# A minibinder against the strands and loops of a LytTR-type domain

The surface covered by the binder consisted of short strands and adjoining loops, with aliphatic side chains and a tyrosine set among several lysines. It belonged to an HTH LytTR-type domain-containing protein from Emticicia, and the sequence used may represent just one domain.

Target sequence: MMNTVKILHKKRVFADEIVMLKGNVNYTELHFKNGKKIILAKTLKILYSTFSEHGFFRINRSNAVNIRYLSKTLENYAVVKLVNNVELNVSRRRRKHLKEFIYETTNI

Starting minibinder, 79 residues: MDEKLRKLLLEYAESEEKDEEGFLKALKKFMKENVKTKKIFYRAIEVMAEMAKKYPELSELAAFENPYGEEEEEEEEEQ

Structure prediction before any mutation:
């Protein structure tokens, strides 16, 4: 029921259709599981504050991933691979927190 | 392209009567007429994002879909 996220004042999207958020300083790409990409003139920080309640974890400055779409983790959580075969580095300071987040989100 | 886009954005941001529908229509037309490559598409996004720092209402108006796909910088050996 609470699985949509407001991305613009007149637009909502289903969070579970989105694999990752990719930030580029002042804009963010929403990468959908069907390969669609939507670009917003909003920072990753702003969008992540909205998406974090929906299973998203910010793995580094530029990327937040939807944990539901992790395919695997590599090198003791230094790298994540998503179901769309994208591989992303995890900031060193965030690796332990990512491990804990995955456990809490997927094992409840 | 940058200056023309900034002028369009500024006209909306400083207008007393916010015609959101008219602006979005004008923005779509501008993008169609002036944005021909992936590089220019993302440059236009950067210009809008820079303007949105000063005029936050600009960040709420548009979602863009990249029409140009991924450019390949190298070919994979397997086809």
């Amino acid at each position: 029921m609470m699985n949509t996220v407001k991305i613009l004042h007149k637009k909502r999207v289903f969070a579970d259709e989105i694999v990752m958020l990719k930030g580029n300083v002042n804009y963010t790409e929403l990468h959908f599981k069907n390969g669609k990409k939507i670009i917003l003139a909003k920072t990753l920080k702003i969008l992540y504050s909205t998406f974090s309640e929906h299973g998203f974890f910010r793995i580094n400055r530029s990327n937040a991933v939807n944990i539901r779409y992790l395919s695997k983790t590599l090198e003791n959580y230094a790298v994540v691979k998503l179901v769309n075969n994208v591989e992303l580095n995890v900031s060193r300071r965030r690796r332990k927190h990512l491990k804990e987040f995955i456990y809490e989100t997927t094992n409840i | 392209m940058d200056e023309k886009l900034r002028k369009l954005l500024l006209e909306y941001a400083e207008s007393e009567e916010k015609d959101e529908e008219g602006f979005l229509k004008a923005l779509k037309k501008f993008m169609k007429e002036n944005v021909k490559t992936k590089k220019i598409f993302y440059r236009a996004i950067e210009v809008m994002a820079e303007m949105a720092k000063k005029y936050p209402e600009l960040s709420e108006l548009a979602a863009f879909e990249n029409p140009y796909g991924e450019e390949e910088e190298e070919e994979e050996e397997e086809q």

Every structure and outcome here was computed, with no affinity measurements behind them.

In the starting model, the binder's third helix lay against target Asn26, Tyr27 and Ile39. Binder Glu20 and Glu60 reached the target loop carrying His9 and Lys10, while the loop after the binder's fourth helix ran beside the target strand from Lys36 to Leu40. Each mutant carried one or more binder swaps and was compared with its parent, the best design up to that point, called the reference.

## The polar contacts of the binder's helices

I45V+E60M was predicted to bind worse than the starting design. Binder Ile45 had rested against target Tyr27 and Ile39, and binder Glu60 had formed a hydrogen bond to the backbone of target His9 and a salt bridge with target Lys42. Valine offers less nonpolar surface and methionine has no charge, so either swap could have been costly. The mutant could not be placed reliably on the target.

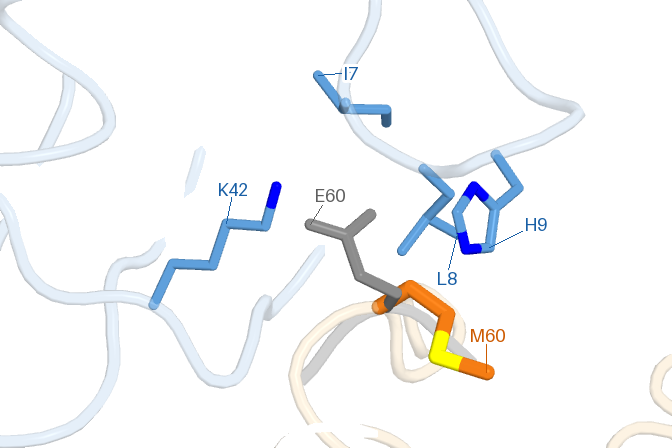
The E60M swap near target Ile7, Leu8, His9 and Lys42, with the old side chain in gray, the new one in orange and target residues in blue. Here and below, any dashes link polar atoms that lie close in one sampled model; the discussion ignores those that don't recur across predictions.

E20I+E60Y+E65R also ranked worse. It removed three binder carboxylates from the neighborhood of target lysines: Glu20 had paired with Lys10, Glu60 had paired with Lys42, and Glu65 had leaned on Lys36. A poorer charge match was a plausible cause, although the new contacts were too uncertain to read.

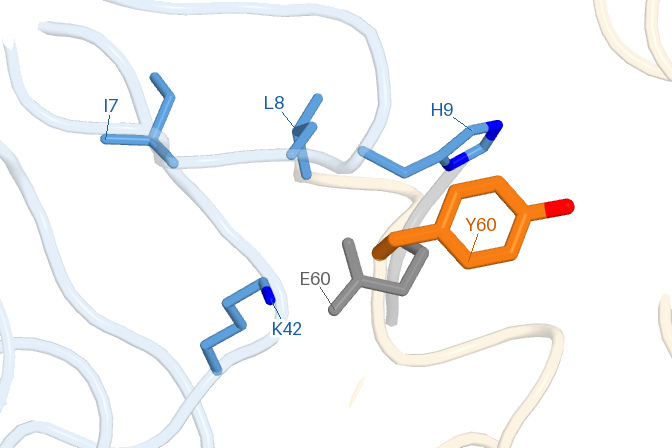
E60Y, overlaid on the earlier design's pose, beside target Leu8, His9 and Lys42.

With R6K+S59E+E60D, predicted affinity decreased. Binder Arg6 had made no lasting contact, and binder Ser59 had only brushed target Leu8, Ala41 and Lys42. Aspartate preserved the charge at position 60 but shortened its reach by one methylene, perhaps too much to span target His9 and Lys42. No dependable arrangement emerged, and the three effects could not be separated.

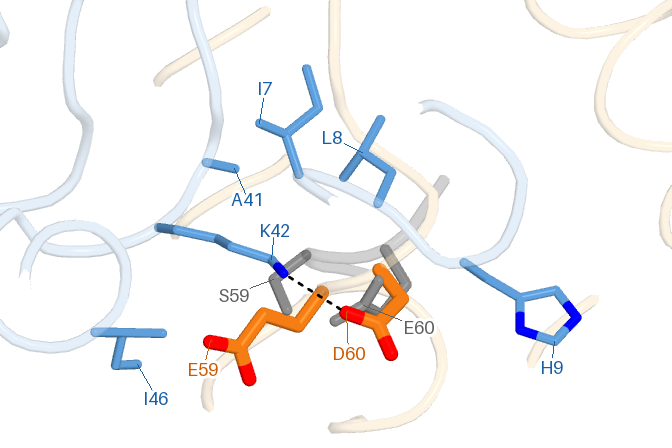
E60D and S59E with target Leu8, His9, Ala41, Lys42 and Ile46.

Predicted affinity was lower for Y42K+E60D+A62F as well, and its position on the target was unresolved. Besides shortening Glu60, this mutant removed binder Tyr42, which had touched target Tyr27 and hydrogen-bonded to target Glu29. It also put a bulky ring where binder Ala62 had grazed target Leu8, Ile39 and Leu40. Any of these changes might have contributed.

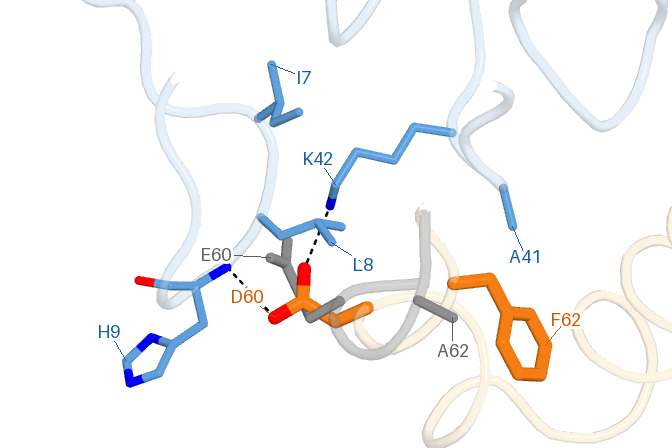
E60D and A62F among target Leu8, His9, Ala41 and Lys42.

The single swap E20A ranked worse. Glu20, on the binder's second helix, had made a hydrogen bond to target His9 as well as its salt bridge with target Lys10. A methyl group can supply neither, which may explain why the mutant found no well-defined placement.

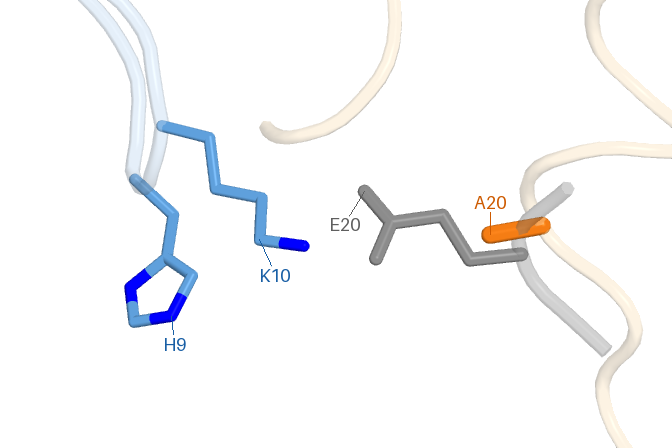
E20A opposite target His9 and Lys10.

E20F was likewise predicted to bind worse, again without a trustworthy geometry. A phenyl ring can in principle lie against a histidine or the stem of a lysine, but it cannot form a salt bridge. Since small and large nonpolar residues both fell short, binder position 20 probably depended on its carboxylate more than on its size.

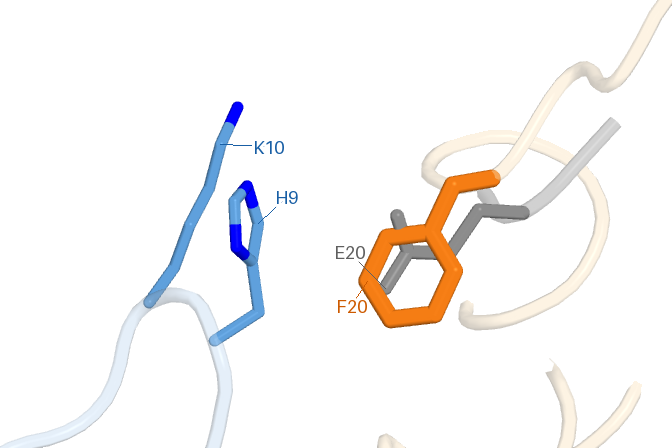
E20F next to target His9 and Lys10.

Y42A lowered predicted affinity. Alanine lacked both the ring that had met target Tyr27 and the hydroxyl suited to target Glu29, and the modelled complex became uncertain. Binder Tyr42 thus seemed to help seat the third helix, though ring and hydroxyl were not tested separately. The starting design remained the reference.

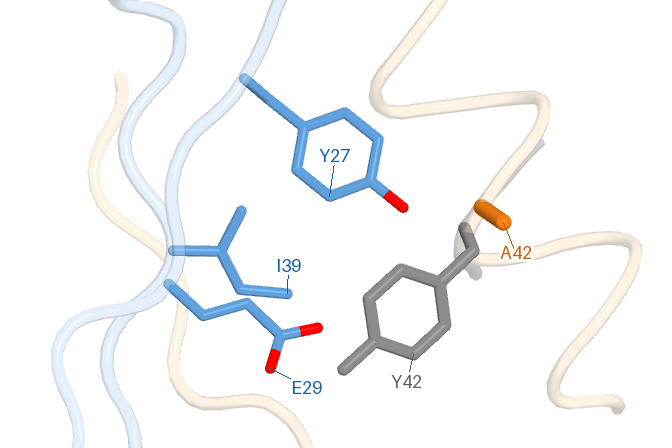
Y42A with target Tyr27, Glu29 and Ile39.

## Around target Ala41 and the flanking lysines

A62L was predicted to bind far better and became the reference. Where alanine had made only glancing contacts, binder Leu62 settled against target Ala41 and formed a backbone-to-backbone hydrogen bond with it. Alanine has the same backbone groups, so the larger side chain presumably helped by filling space and repositioning the loop.

The effects spread along the interface. Binder Glu60 gained packing against target His9, and binder Asn66 gained a hydrogen bond to target Glu29. Meanwhile binder Tyr42, Ala63 and Glu70 lost their firm contacts with target Tyr27, Lys11 and Lys37, respectively.

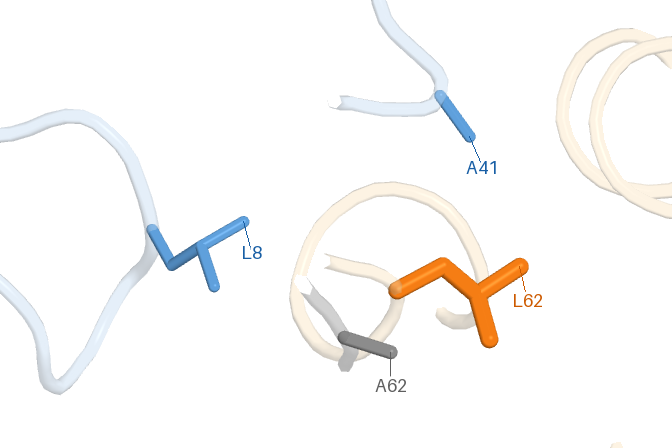
A62L alongside target Leu8 and Ala41.

Built on the Leu62 design, E20M+M48L+E65F ranked far worse and had no clear binding mode. Methionine could not replace the salt bridge from binder Glu20 to target Lys10, a likely cost given the earlier single swaps. However, binder Glu65 had lain against target Lys36 and binder Met48 had skimmed target Ala41, so those changes may also have mattered.

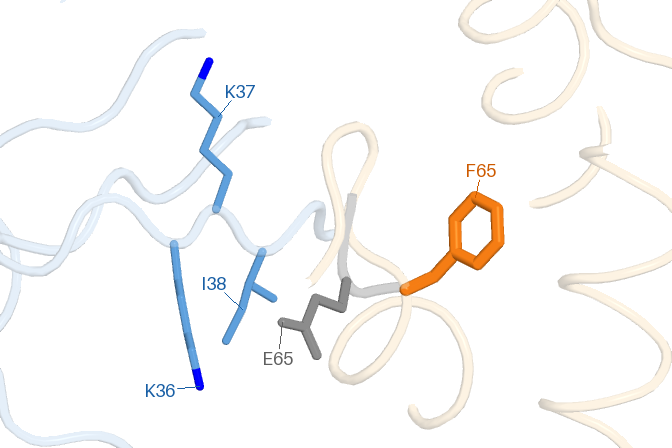
E65F by target Lys36, Lys37 and Ile38.

Predicted affinity decreased with E60Q. Binder Gln60 still touched target His9 and hydrogen-bonded to its backbone, and even added a bond between the two backbones, while binder Ala63 gained contact with target Leu8. The salt bridge to target Lys42, however, was gone. Because glutamine is nearly the same shape as glutamate, this comparison pointed to the value of the negative charge itself.

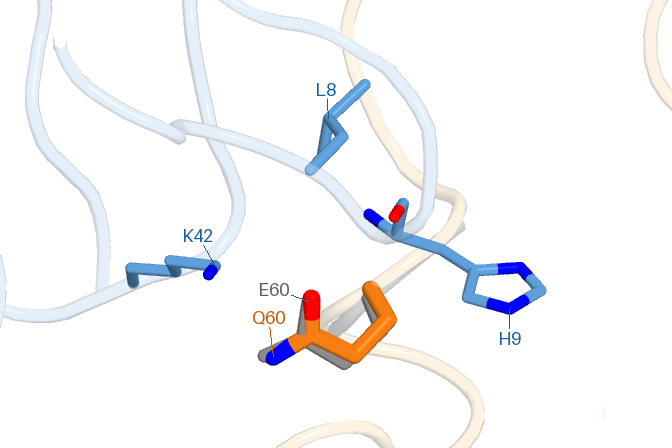
E60Q with target Leu8, His9 and Lys42.

## The binder loop and the target strand beside it

Y42R+N66D was predicted to bind far worse. Binder Asp66 kept the backbone hydrogen bond to target Lys37, but its packing moved from that lysine to target Ile39, and the hydrogen bond to target Glu29 disappeared. An amide can donate to glutamate, whereas another carboxylate would be expected to repel it. Binder Arg42 also lost the light contacts that tyrosine had retained, so neither swap could be blamed alone.

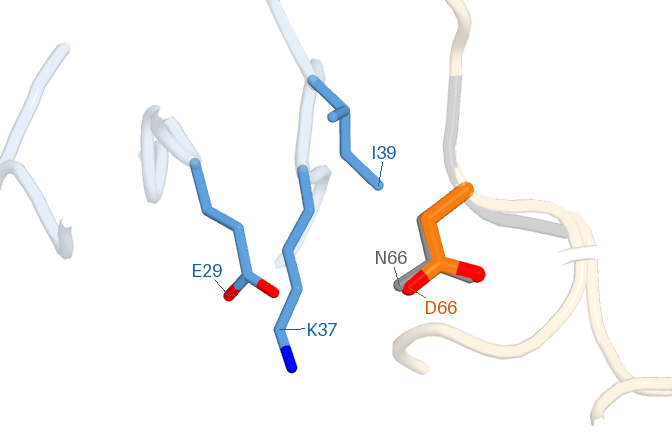
N66D near target Glu29, Lys37 and Ile39.

For A63Y+N66V, predicted affinity was higher, and both swaps joined Leu62 in the reference. Binder Ala63 had scarcely reached the target, but Tyr63 spread across target Ile7, Leu8, Lys11, Ile38 and Leu40, a largely aliphatic patch suited to a broad ring. Binder Val66 preserved the backbone bond to target Lys37 and nestled against both Lys37 and Ile39, in keeping with valine's preference for extended conformations.

Valine could not hydrogen-bond to target Glu29, but binder Tyr42 resumed that role and also met target Ile39. Binder Glu65 gained contact with target Ile38, while binder Leu62 lost its backbone bond to target Ala41. Added nonpolar burial probably outweighed the losses, although each swap's share remained unknown.

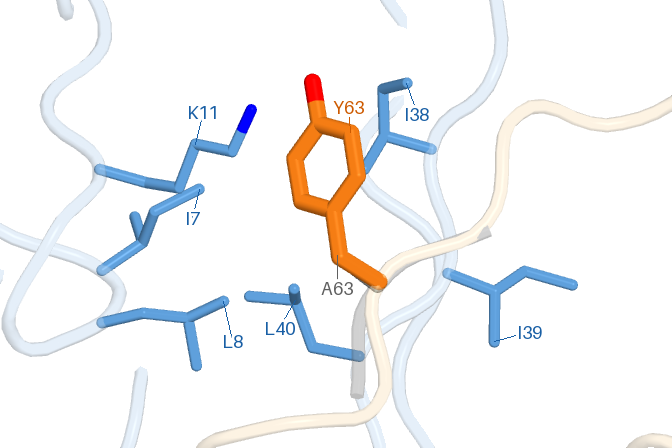
A63Y amid target Ile7, Leu8, Lys11, Ile38, Ile39 and Leu40.

A49M+E60L+F64M brought a large decrease in predicted affinity and left the binder's placement in doubt. Binder Ala49 had sat close against target Asn26 and Tyr27, where methionine may have been crowded. Leucine at binder position 60 could make none of glutamate's polar side-chain contacts with target His9 and Lys42. Binder Phe64 had held target Ile39 through the backbone, making its replacement harder to interpret.

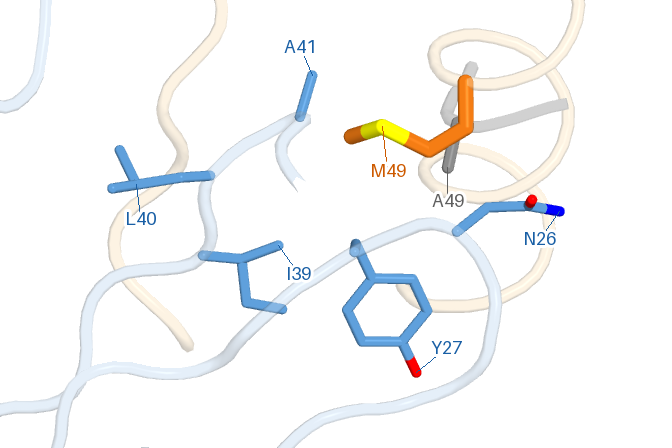
A49M beside target Asn26, Tyr27, Ile39, Leu40 and Ala41.

E20L+F64K+E65R ranked far worse too, yielding no reliable complex. The mutant gave up the salt bridge to target Lys10 and placed two positive charges in the binder loop, where Glu65 had rested on target Lys36 and Ile38. Repulsion from target Lys36 and Lys37 was a reasonable suspicion, but it was not isolated.

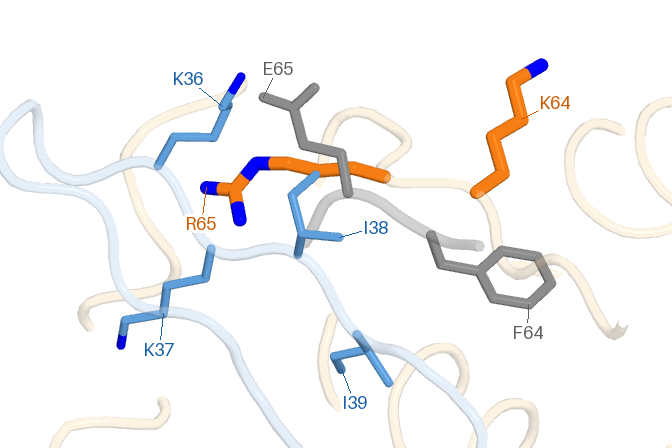
E65R and F64K, superimposed on the earlier design's pose, along target Lys36, Lys37, Ile38 and Ile39.

Predicted affinity increased with M51I+F64I+E71S, and all three swaps were carried forward. Binder Ile64 made the same backbone hydrogen bond to target Ile39 as phenylalanine had, and binder positions 51 and 71 had no persistent target contact before or after. Binder Tyr63 lost its packing against target Leu40, as did binder Glu65 against target Lys36. The contacts therefore did not explain the gain, though a beta-branched residue at position 64 might have favored the extended backbone.

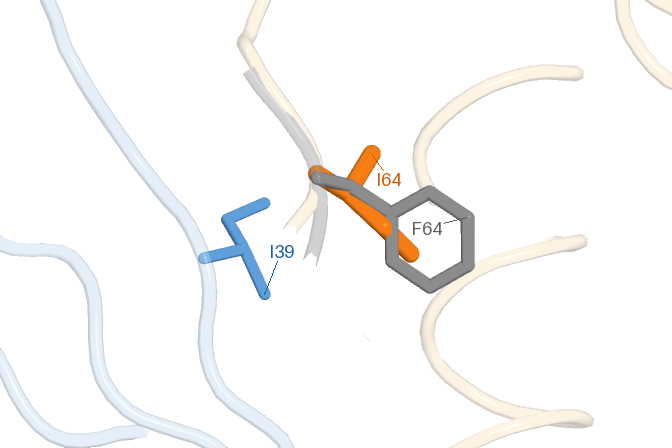
F64I next to target Ile39.

## The third helix and target Tyr27

E46I left predicted affinity essentially unchanged and was not kept. Binder Glu46 had lain against target Tyr27 in the starting design but only grazed it in the current reference, and isoleucine did the same. The position appeared too peripheral for a nonpolar side chain to bury much surface.

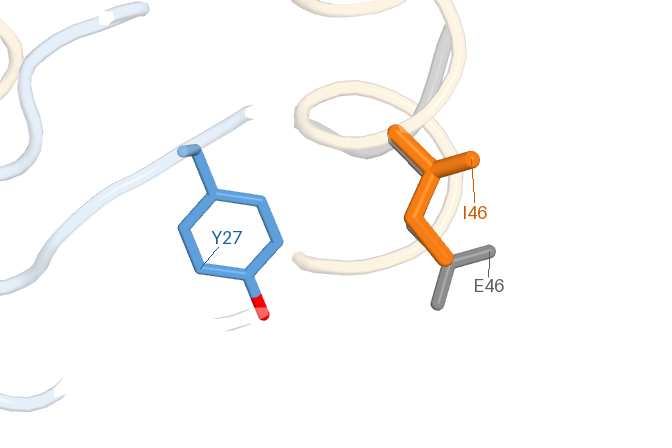
E46I near target Tyr27.

The mutant E46D+A52W+E60Q was predicted to bind far worse. Binder Asp46 stayed at the fringe of target Tyr27. Binder Trp52, replacing an alanine that had hardly met target Ala41, pressed against target Tyr27 and Ala41 and hydrogen-bonded to the backbone of target Asn26. Yet binder Gln60 had only faint contact with target Leu8 and His9, and no salt bridge to target Lys42.

Binder Ala49 also lost its packing against target Tyr27, and binder Ser59 traded its hydrogen bond to the backbone of target Ala41 for simple packing. E60Q alone had been unfavorable in an earlier reference, and the indole may have added to the cost by displacing its neighbors.

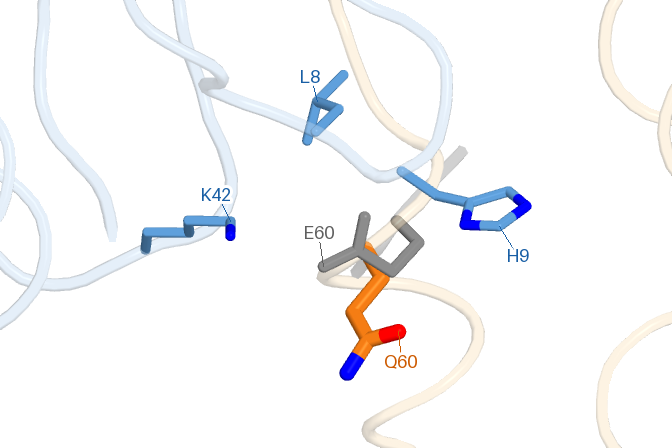
E60Q shown against target Leu8, His9 and Lys42.

## The interface as a whole

The best design overall carried M51I+A62L+A63Y+F64I+N66V+E71S. It ranked far better than the starting design, and its interface was modelled with confidence.

Final sequence: MDEKLRKLLLEYAESEEKDEEGFLKALKKFMKENVKTKKIFYRAIEVMAEIAKKYPELSELLYIEVPYGESEEEEEEEQ

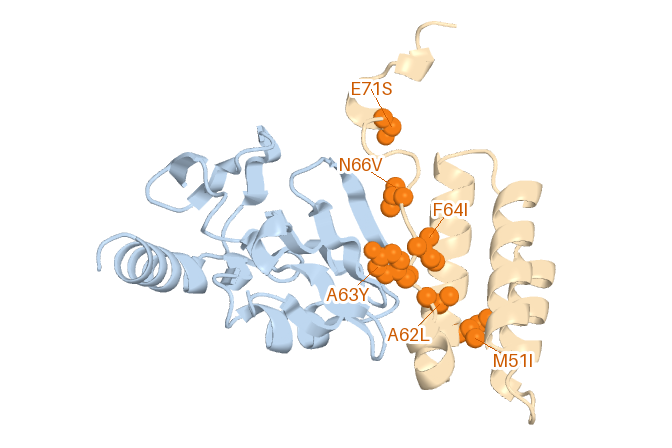
The whole final complex, with the target in pale blue, the binder in pale orange and the side chains that differ from the start as orange spheres.

The predictions favored a binder loop that paired with the target strand through its backbone and covered the adjacent surface with largely nonpolar side chains. That meant leucine at binder position 62 against target Ala41, the clearest gain from a single swap, and tyrosine at 63 over target Ile7, Leu8, Lys11 and Ile38. Beta-branched residues at binder positions 64 and 66 made the backbone bonds to target Ile39 and Lys37. The choices at 63, 64 and 66 were supported only in combination with other swaps.

On the binder's third helix, Phe41, Ile45 and the small Ala49 covered the target patch of Ile39, Tyr27 and Asn26, while binder Tyr42 supplied a hydrogen bond to target Glu29. Around this core, the predictions favored glutamates at binder positions 20 and 60, paired with target Lys10 and Lys42. They argued against neutralizing either glutamate or trimming binder Tyr42 to alanine. More tentatively, they disfavored a shorter acid at binder position 60, an acid at 66, positive charges at 64 and 65, and bulky side chains at 49 and 52.